Researcher: The target is beta-galactosidase from Streptococcus, possibly just one domain of it: METTDEEHRVWESHRAYYDVYVLFEGKERISYNFLSNMEEGDYDAEGDWQQMSGQALFDLIFTPGSLLLLDPNDAHKTGLIAEEAGPIRKVVFKVKIV

The starting binder is a nanobody: DVQLVESGGGLVQPGGSLRLSCAASGFTVSTYIMGWFRQAPGKEREFIGAIRRGSDPAFYAVSVKGRFTISRDNSKNTLYLQMNSLRPEDTAVYYCAASRGYVYEENGRTYWGQGTLVTVSS

Structure prediction before any mutation:
Amino acid sequence: METTDEEHRVWESHRAYYDVYVLFEGKERISYNFLSNMEEGDYDAEGDWQQMSGQALFDLIFTPGSLLLLDPNDAHKTGLIAEEAGPIRKVVFKVKIV
Amino acid sequence: DVQLVESGGGLVQPGGSLRLSCAASGFTVSTYIMGWFRQAPGKEREFIGAIRRGSDPAFYAVSVKGRFTISRDNSKNTLYLQMNSLRPEDTAVYYCAASRGYVYEENGRTYWGQGTLVTVSS
């Protein structure tokens, strides 16, 4: 996947699973805010996915070997250009919330 | 169907070593991104490390770096976790995990094993 600008990415969160992101290649910017600060959209229970709108509280810069755990209160926009557009390779392990 | 079966857990003294295995079926381990997690009683599942396809080096959590090593044997379709210099804090159920691909290339699903218990105690 190649990183892109804000216009091509959406804010999202999940309710049933934690996300454990592991970045293997590239550099990625991730925008973050608490879900409570966002204007929530509809929740898709089948996909465990919710879209929302709002402003970032801050941005995280991910490099190879970076790890991020995101829970249901962690609204995030991923795949953003950090310094310059480029390919990234990351995996998300989904951990069911018990 | 994808299945993962962990084995090799047991009781070990502090400072000891143990090697865990994760036998895979329904896919070839070299074609999936694989990782190890653990869960101590009353705690959330903790990431240990992950390995991607090919011969690239694995990534490790800070708490285990230098003590644990992830490897795989494609001929046996098995992922390994070599644990050295074990401490009581390493006591947990250890889980193998697999994902078909990177985010944005596939709709990722995480496959989990049932876990193997490691107890580090005198």

How does it sit on the target?

Modeller: It has no reliably predicted placement. Every structure and every effect on binding we discuss is computed, not measured. Numbering runs sequentially along each chain instead of following an antibody scheme, and residues belong to the binder unless I assign them to the target.

Researcher: What does I33A/R52D do?

Modeller: It is predicted to strengthen binding greatly, and becomes the incumbent, the design that subsequent substitutions build on. The nanobody now takes a defined position. A33 in CDR1 rests on target V91, while D52 in CDR2 lies against target F24 and forms a salt bridge with target R89. Replacing a positive charge with a negative one beside that arginine plausibly helps, though the two substitutions are not separated.

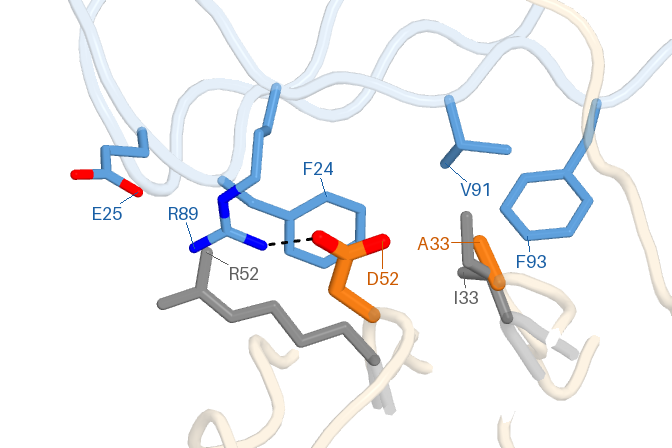
I33A/R52D near target F24, R89 and V91, with old side chains gray, new ones orange and target residues blue. Here and below, any dashes link polar atoms that lie close in one sampled model; some don't hold up in repeat predictions, and the text doesn't count them.

Researcher: And D52R/V103P/Y104D/T110S?

Modeller: That scores far below the incumbent. R52 still meets target F24, but the salt bridge to target R89 gives way to two positive charges close together. In CDR3, P103 only grazes target M1, and D104 loses the tyrosine's contact with target R9. S110 keeps the hydrogen bond to the backbone of target K94 but, lacking threonine's methyl group, leaves target F93. Repulsion and lost packing may both contribute.

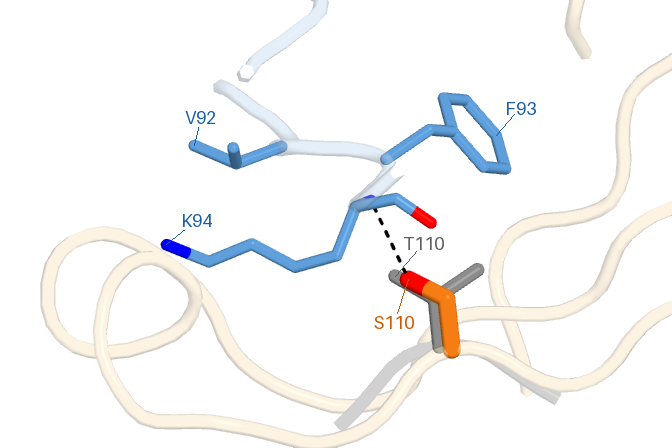
T110S beside target V92, F93 and K94.

Researcher: How does F59W/V103T/E106I/T110Q fare?

Modeller: It scores about level, so the incumbent stays. In CDR2, W59 trades target F24 and P64 for target V22, S66 and L67, and hydrogen-bonds to the backbone of target G65. T103 makes only light contact, and I106 reaches target Y17 and K94. Q110 holds target K94 but loses target F93. The framework gains some packing while W112 loses a hydrogen bond, so gains and losses may cancel.

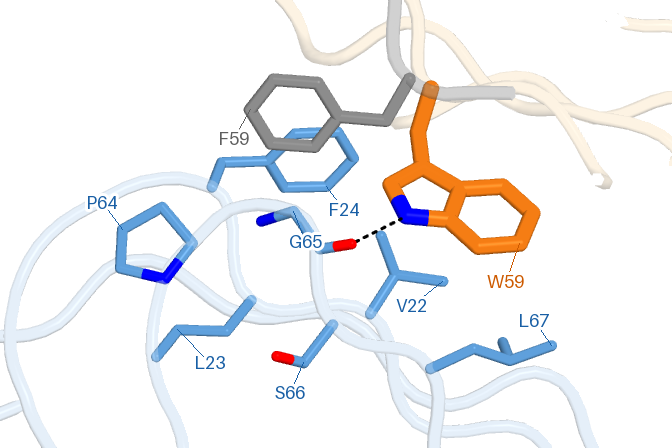
F59W among target V22, F24, G65, S66 and L67.

Researcher: What about V103L/T110R?

Modeller: It is expected to be a much weaker binder, and has no dependable pose. V103 has no steady partner in the incumbent, whereas T110 sits against target F93 and K94. A long, positive arginine might fit poorly beside that lysine, but I cannot exclude an effect of L103.

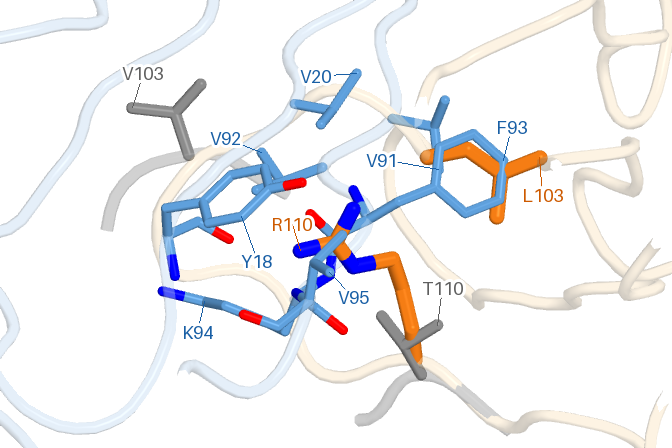
V103L/T110R overlaid on the earlier design's pose, near target V92, F93 and K94.

Researcher: Take M34Y/F59Y/Y102Q/T110Y.

Modeller: By the score it is far inferior, and its placement is uncertain. In the incumbent, M34 in CDR1 skims target F93, F59 covers target F24, P64 and G65, and Y102 in CDR3 leans on target M1 and K90. Position 34 usually points into a nanobody's core, so tyrosine could disturb the fold. Losing the ring at 102 or crowding 110 could also matter.

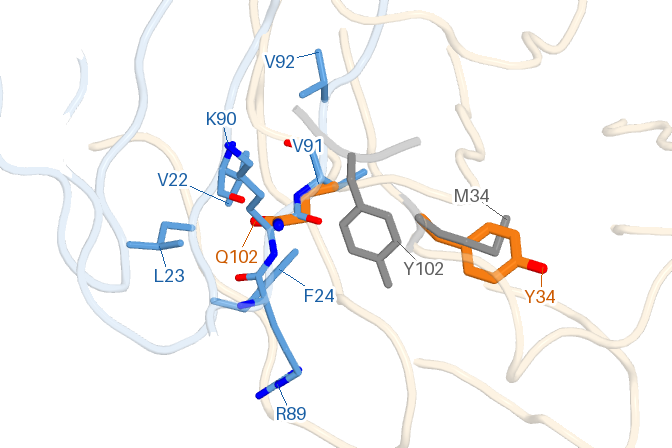
M34Y/Y102Q overlaid on the earlier design's pose, near target F24, R89, K90 and V91.

Researcher: What happens with just D52R/Y104D?

Modeller: The pair is predicted to weaken binding. R52 finds a salt bridge with target E25 but sits near the like charge of target R89, which loses its bridges to both binder D52 and D56. D104 again has no steady partner. The drop is smaller than when V103P/T110S accompanies these substitutions, suggesting that those two together carry a further cost.

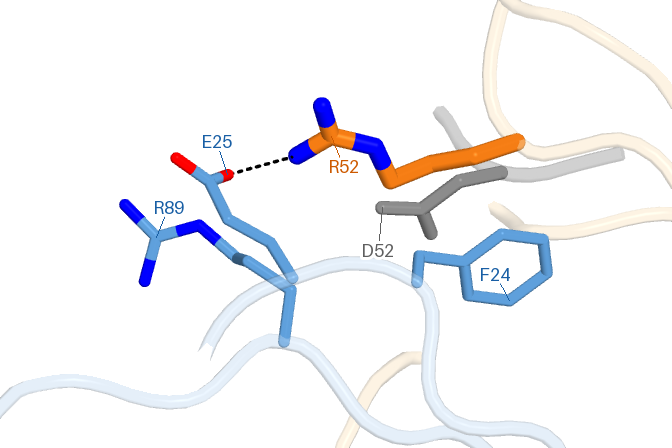
D52R beside target F24, E25 and R89.

Researcher: And R53K/Y102F?

Modeller: Predicted binding is essentially unchanged, and neither substitution is kept. R53 in CDR2 only brushes target K90, so little seems lost when K53 makes no lasting contact. F102 exchanges the tyrosine's packing on target M1 and K90 for a backbone-to-backbone hydrogen bond with that lysine, which needs no side-chain hydroxyl.

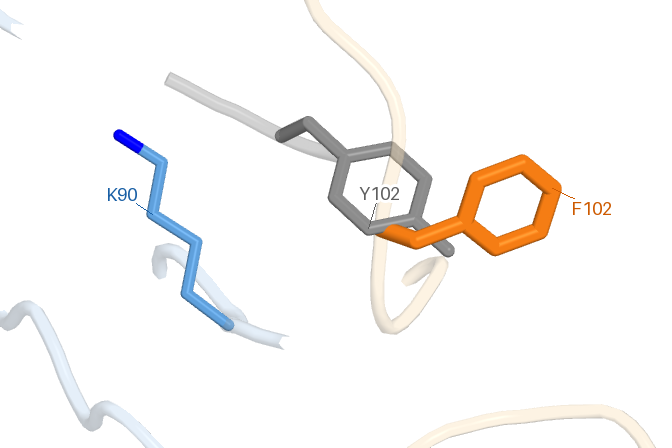
Y102F beside target K90, with the old binder overlaid on the new pose.

Researcher: How does D52L/Y104F compare?

Modeller: It scores far below the incumbent and cannot be placed with confidence. Leucine resembles aspartate in shape but cannot form a salt bridge with target R89. Phenylalanine removes the hydroxyl from Y104, which rests on target R9. I suspect the lost charge, though there are no new contacts to confirm it.

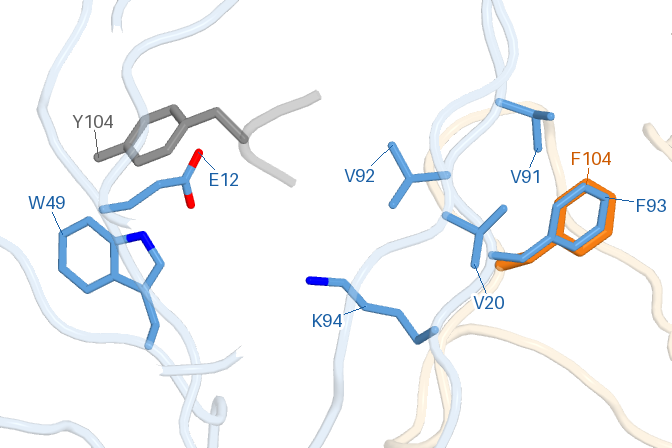
Y104F overlaid on the earlier design's pose, with target E12, W49, V92 and K94.

Researcher: What about F59Y/Y104V?

Modeller: The score is much the same, and the incumbent remains. Y59 keeps target G65 while giving up target F24 and P64, and V104 touches target M1 in place of target R9. In this pose, an aromatic ring at 104 appears dispensable.

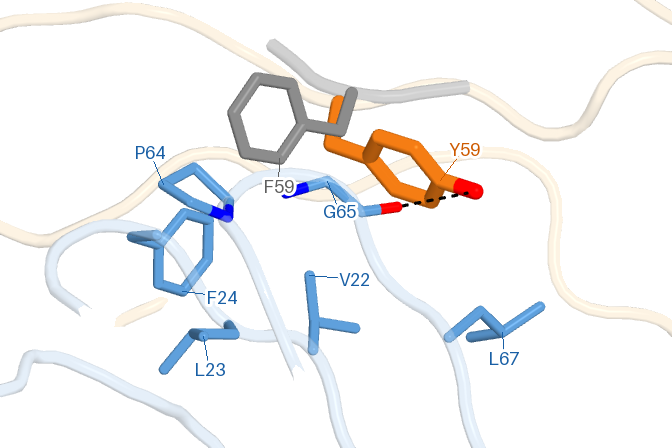
F59Y near target F24, P64 and G65.

Researcher: Consider A50W/D56E/F59Y/Y102W.

Modeller: That set is predicted to diminish binding sharply, leaving no trustworthy pose. A50 in CDR2 is tucked against target F24 and F93, where tryptophan may not fit. E56 lengthens an acid that pairs with target R89, and W102 enlarges a ring beside target M1 and K90. F59Y is tolerated alongside Y104V, which makes the other three likelier causes.

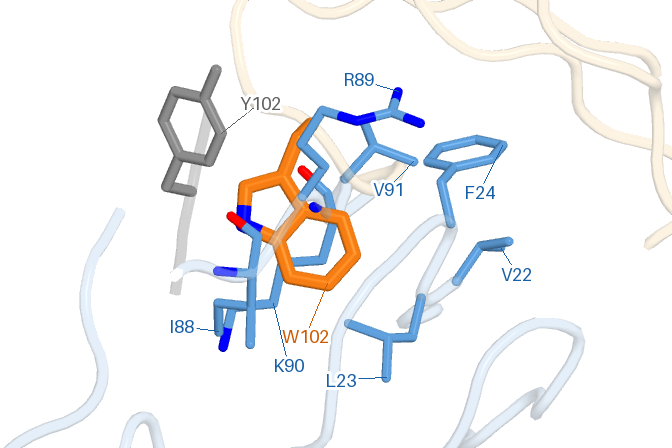
Y102W overlaid on the earlier design's pose, near target I88, R89, K90 and V91.

Researcher: And M34H/I51P/F59R/Y104A?

Modeller: It is far inferior by the score, with no settled position on the target. M34 and I51 only graze target F93 and F24 respectively, so any harm from replacing them may be internal: histidine brings polarity to the core, and proline can disrupt a strand. The rings at 59 and 104 also disappear, and the effects cannot be separated.

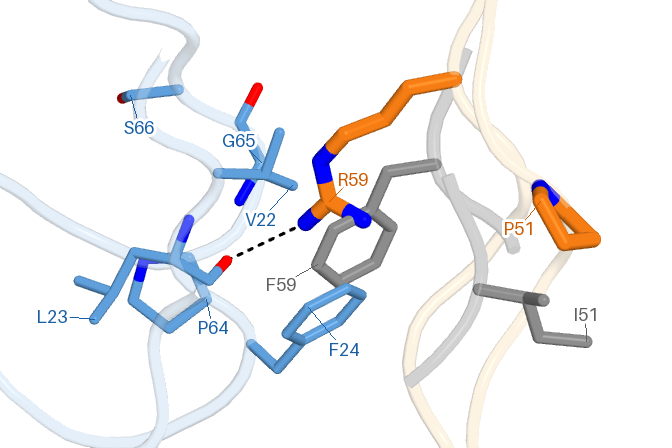
I51P/F59R near target V22, F24, P64 and G65.

Researcher: What does S99V/V103Y give?

Modeller: It is predicted to boost binding and becomes the incumbent. In CDR3, V99 gives up serine's hydrogen bond to the backbone of target V92 but stays against target F93, whose ring may prefer a nonpolar neighbour. Y103, like the valine it replaces, has no steady partner. Elsewhere, E44 gains a hydrogen bond to target Y18, A50 reaches target V22, and Y102 meets target R89. Either substitution could be behind those adjustments.

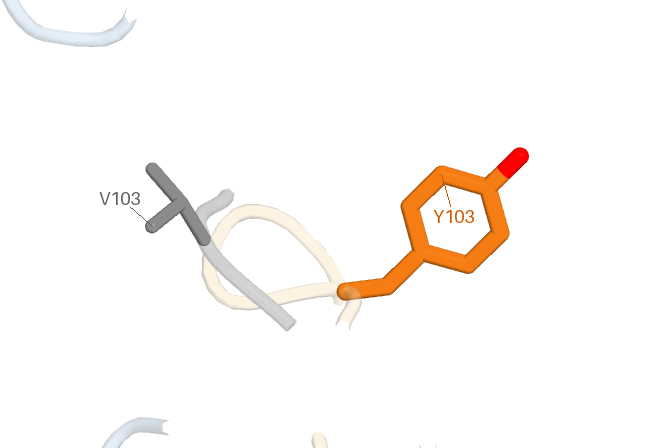
V103Y, with the old binder overlaid on the new pose and no target residue near enough to draw.

Researcher: From there, what about A33I/P57T/Y103V/E106Y?

Modeller: This variant scores above the incumbent and replaces it. I33 spans target F24 and V91, where alanine reaches only the valine. V103 now lies against target K90 and V92 and makes a backbone-to-backbone hydrogen bond with that lysine, while neighbouring Y104 gains hydrogen bonds to target E28 and K90. T57 in CDR2 just brushes target F24, and Y106 has no steady contact. The recent gains at E44 and A50 disappear. Fuller packing and a closer CDR3 fit plausibly outweigh that, though no single substitution can take the credit.

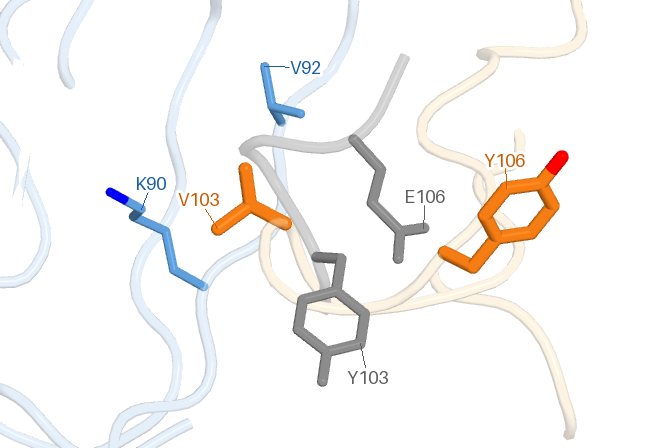
Y103V/E106Y with target K90 and V92.

Researcher: How does I33L/F59M/V99Y/V103E do?

Modeller: It is expected to be a far weaker binder, and no reliable pose emerges. All four substitutions alter packing residues. V99 fits against target V91 and F93, where tyrosine may be too large. Glutamate at 103 favours a strand less than valine does, which could loosen the pairing with target K90. L33 and M59 also change the shapes offered to target F24.

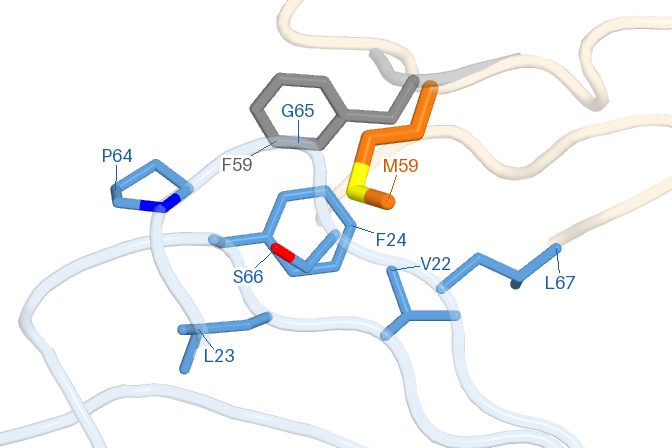
F59M near target V22, F24, P64 and G65.

Researcher: And I33N/D52E/Y104D/T110S?

Modeller: That is inferior by the score. N33, E52 and S110 keep their predecessors' partners, including the salt bridge with target R89. D104, however, loses everything the tyrosine now provides: packing against target M1, I88 and K90, and hydrogen bonds to target E28, T78, K90 and the backbone of target G79. A short acid seems ill suited to that site, although the other substitutions may contribute.

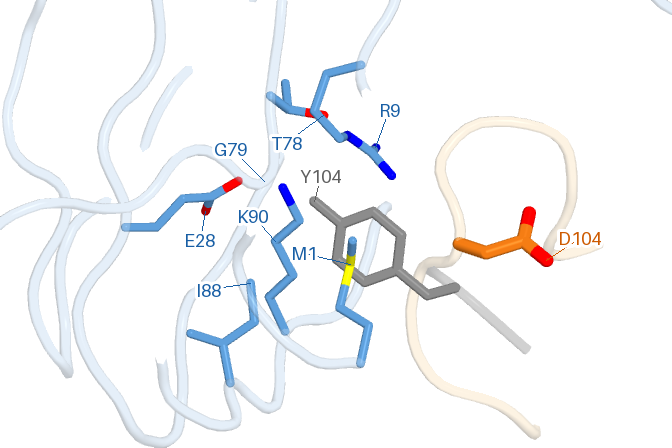
Y104D among target M1, E28, T78, G79, I88 and K90.

Researcher: What about A50R/F59Q?

Modeller: It is predicted to weaken binding greatly, and the nanobody has no convincing placement. In the incumbent, A50 touches target F93, and F59 lies across target V22, F24, P64 and G65. Both substitutions bring polar groups to a largely nonpolar surface, and arginine probably needs more room than position 50 offers.

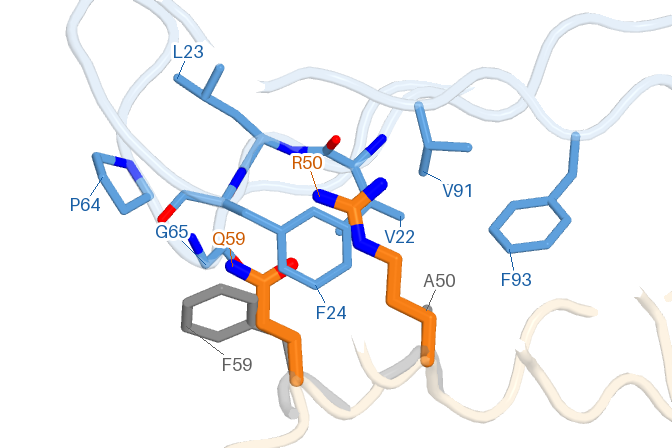
A50R/F59Q overlaid on the earlier design's pose, near target V22, F24, P64 and F93.

Researcher: Take G101W/Y104F.

Modeller: It scores far below the incumbent. G101 in CDR3 lightly touches target V91, while W101 finds no stable partner. F104 rests on target M1, R9 and G79 but makes none of the tyrosine's hydrogen bonds. V103 also loses its hold on target K90 and V92, and R53 approaches the like charge of target R89. The missing hydroxyl, the loss of glycine's flexibility, or both could unseat the loop.

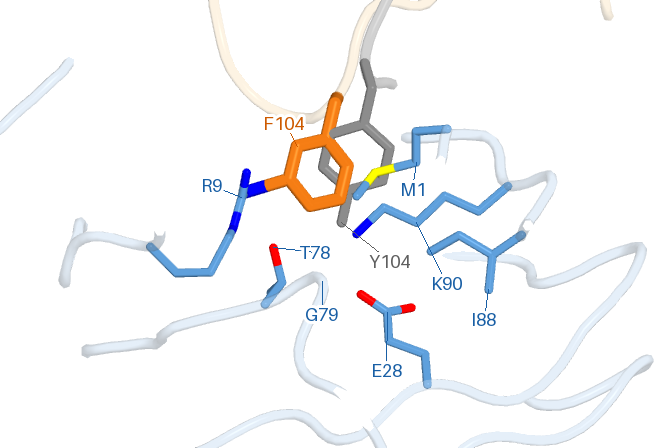
Y104F among target M1, R9, E28, T78, G79 and K90.

Researcher: How does F59R/G108Y compare?

Modeller: Predicted binding hardly moves, so the incumbent stands. R59 preserves packing against target V22, F24 and P64 and adds hydrogen bonds to the backbone of target L23 and F24. Its long hydrocarbon stem apparently stands in for the ring. In CDR3, Y108 turns a glancing contact with target V92 into packing, with no evident net benefit.

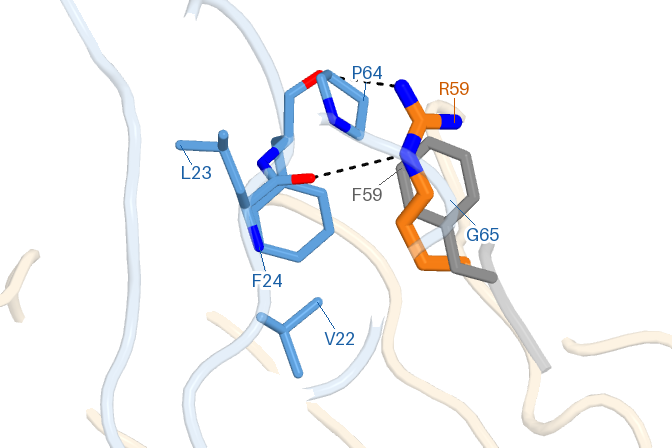
F59R beside target V22, L23, F24 and P64.

Researcher: And D52I/F59H?

Modeller: The pair is predicted to diminish binding. I52 still meets target F24 but cannot form the salt bridge with target R89. H59 keeps target F24 and G65 while losing target V22 and P64. Added packing by A50 on target F24 and Y102 on target V91 apparently fails to compensate.

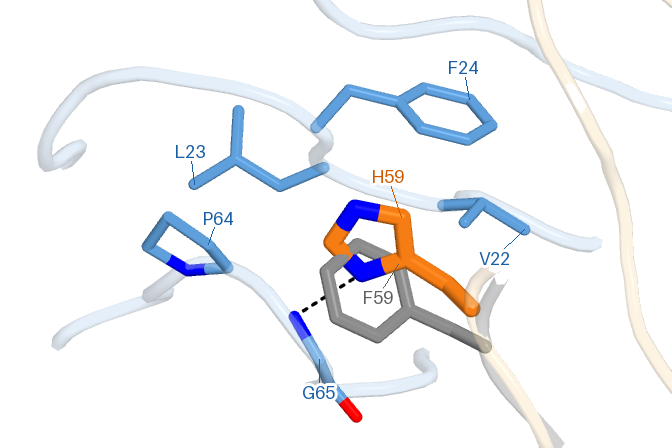
F59H near target V22, F24, P64 and G65.

Researcher: Which design ranks highest overall?

Modeller: The incumbent established by A33I/P57T/Y103V/E106Y: DVQLVESGGGLVQPGGSLRLSCAASGFTVSTYIMGWFRQAPGKEREFIGAIDRGSDTAFYAVSVKGRFTISRDNSKNTLYLQMNSLRPEDTAVYYCAAVRGYVYEYNGRTYWGQGTLVTVSS

With positions 33 and 103 back at their starting residues, it differs from the start by R52D/P57T/S99V/E106Y. It scores far above the start, and its predicted interface is moderately confident.

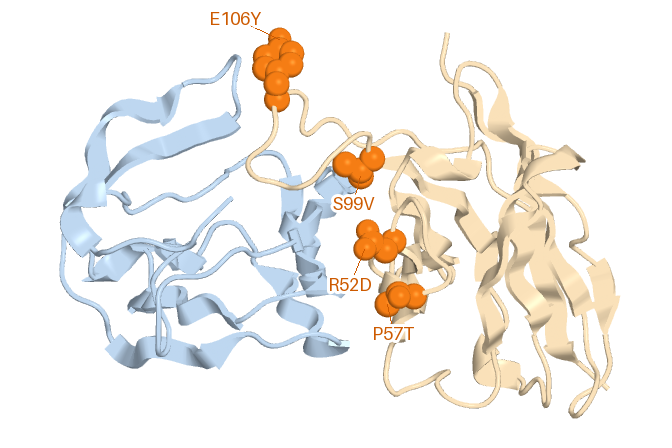
The whole final complex, with the target pale blue, the binder pale orange and side chains that differ from the start as orange spheres.

Researcher: So what does this target want from a binder?

Modeller: The predictions favour nonpolar cover for its strands, particularly target V20, V22, F24, V91, F93 and V95. I33, A50, F59, A97 and V99 supply it, together with framework F37, R45, F47 and W112. They also favour aspartate at 52 facing target R89, V103 and T110 hydrogen-bonding to the backbone of target K90 and K94, and Y102 against target R89 and K90. In the final pose, 104 appears to want tyrosine, whose ring and hydroxyl allow both packing and hydrogen bonding. Position 59 is more permissive, with tryptophan, tyrosine and arginine each appearing in variants that score level. The contacts do not establish a role for T57 or Y106.

Because the substitutions come in groups, the cautions are inferences. The predictions favour avoiding positive or nonpolar side chains at 52, bulky ones at 50, 99 and 101, an acid at 104, arginine or tyrosine at 110, and disruption of the likely core positions 34 and 51.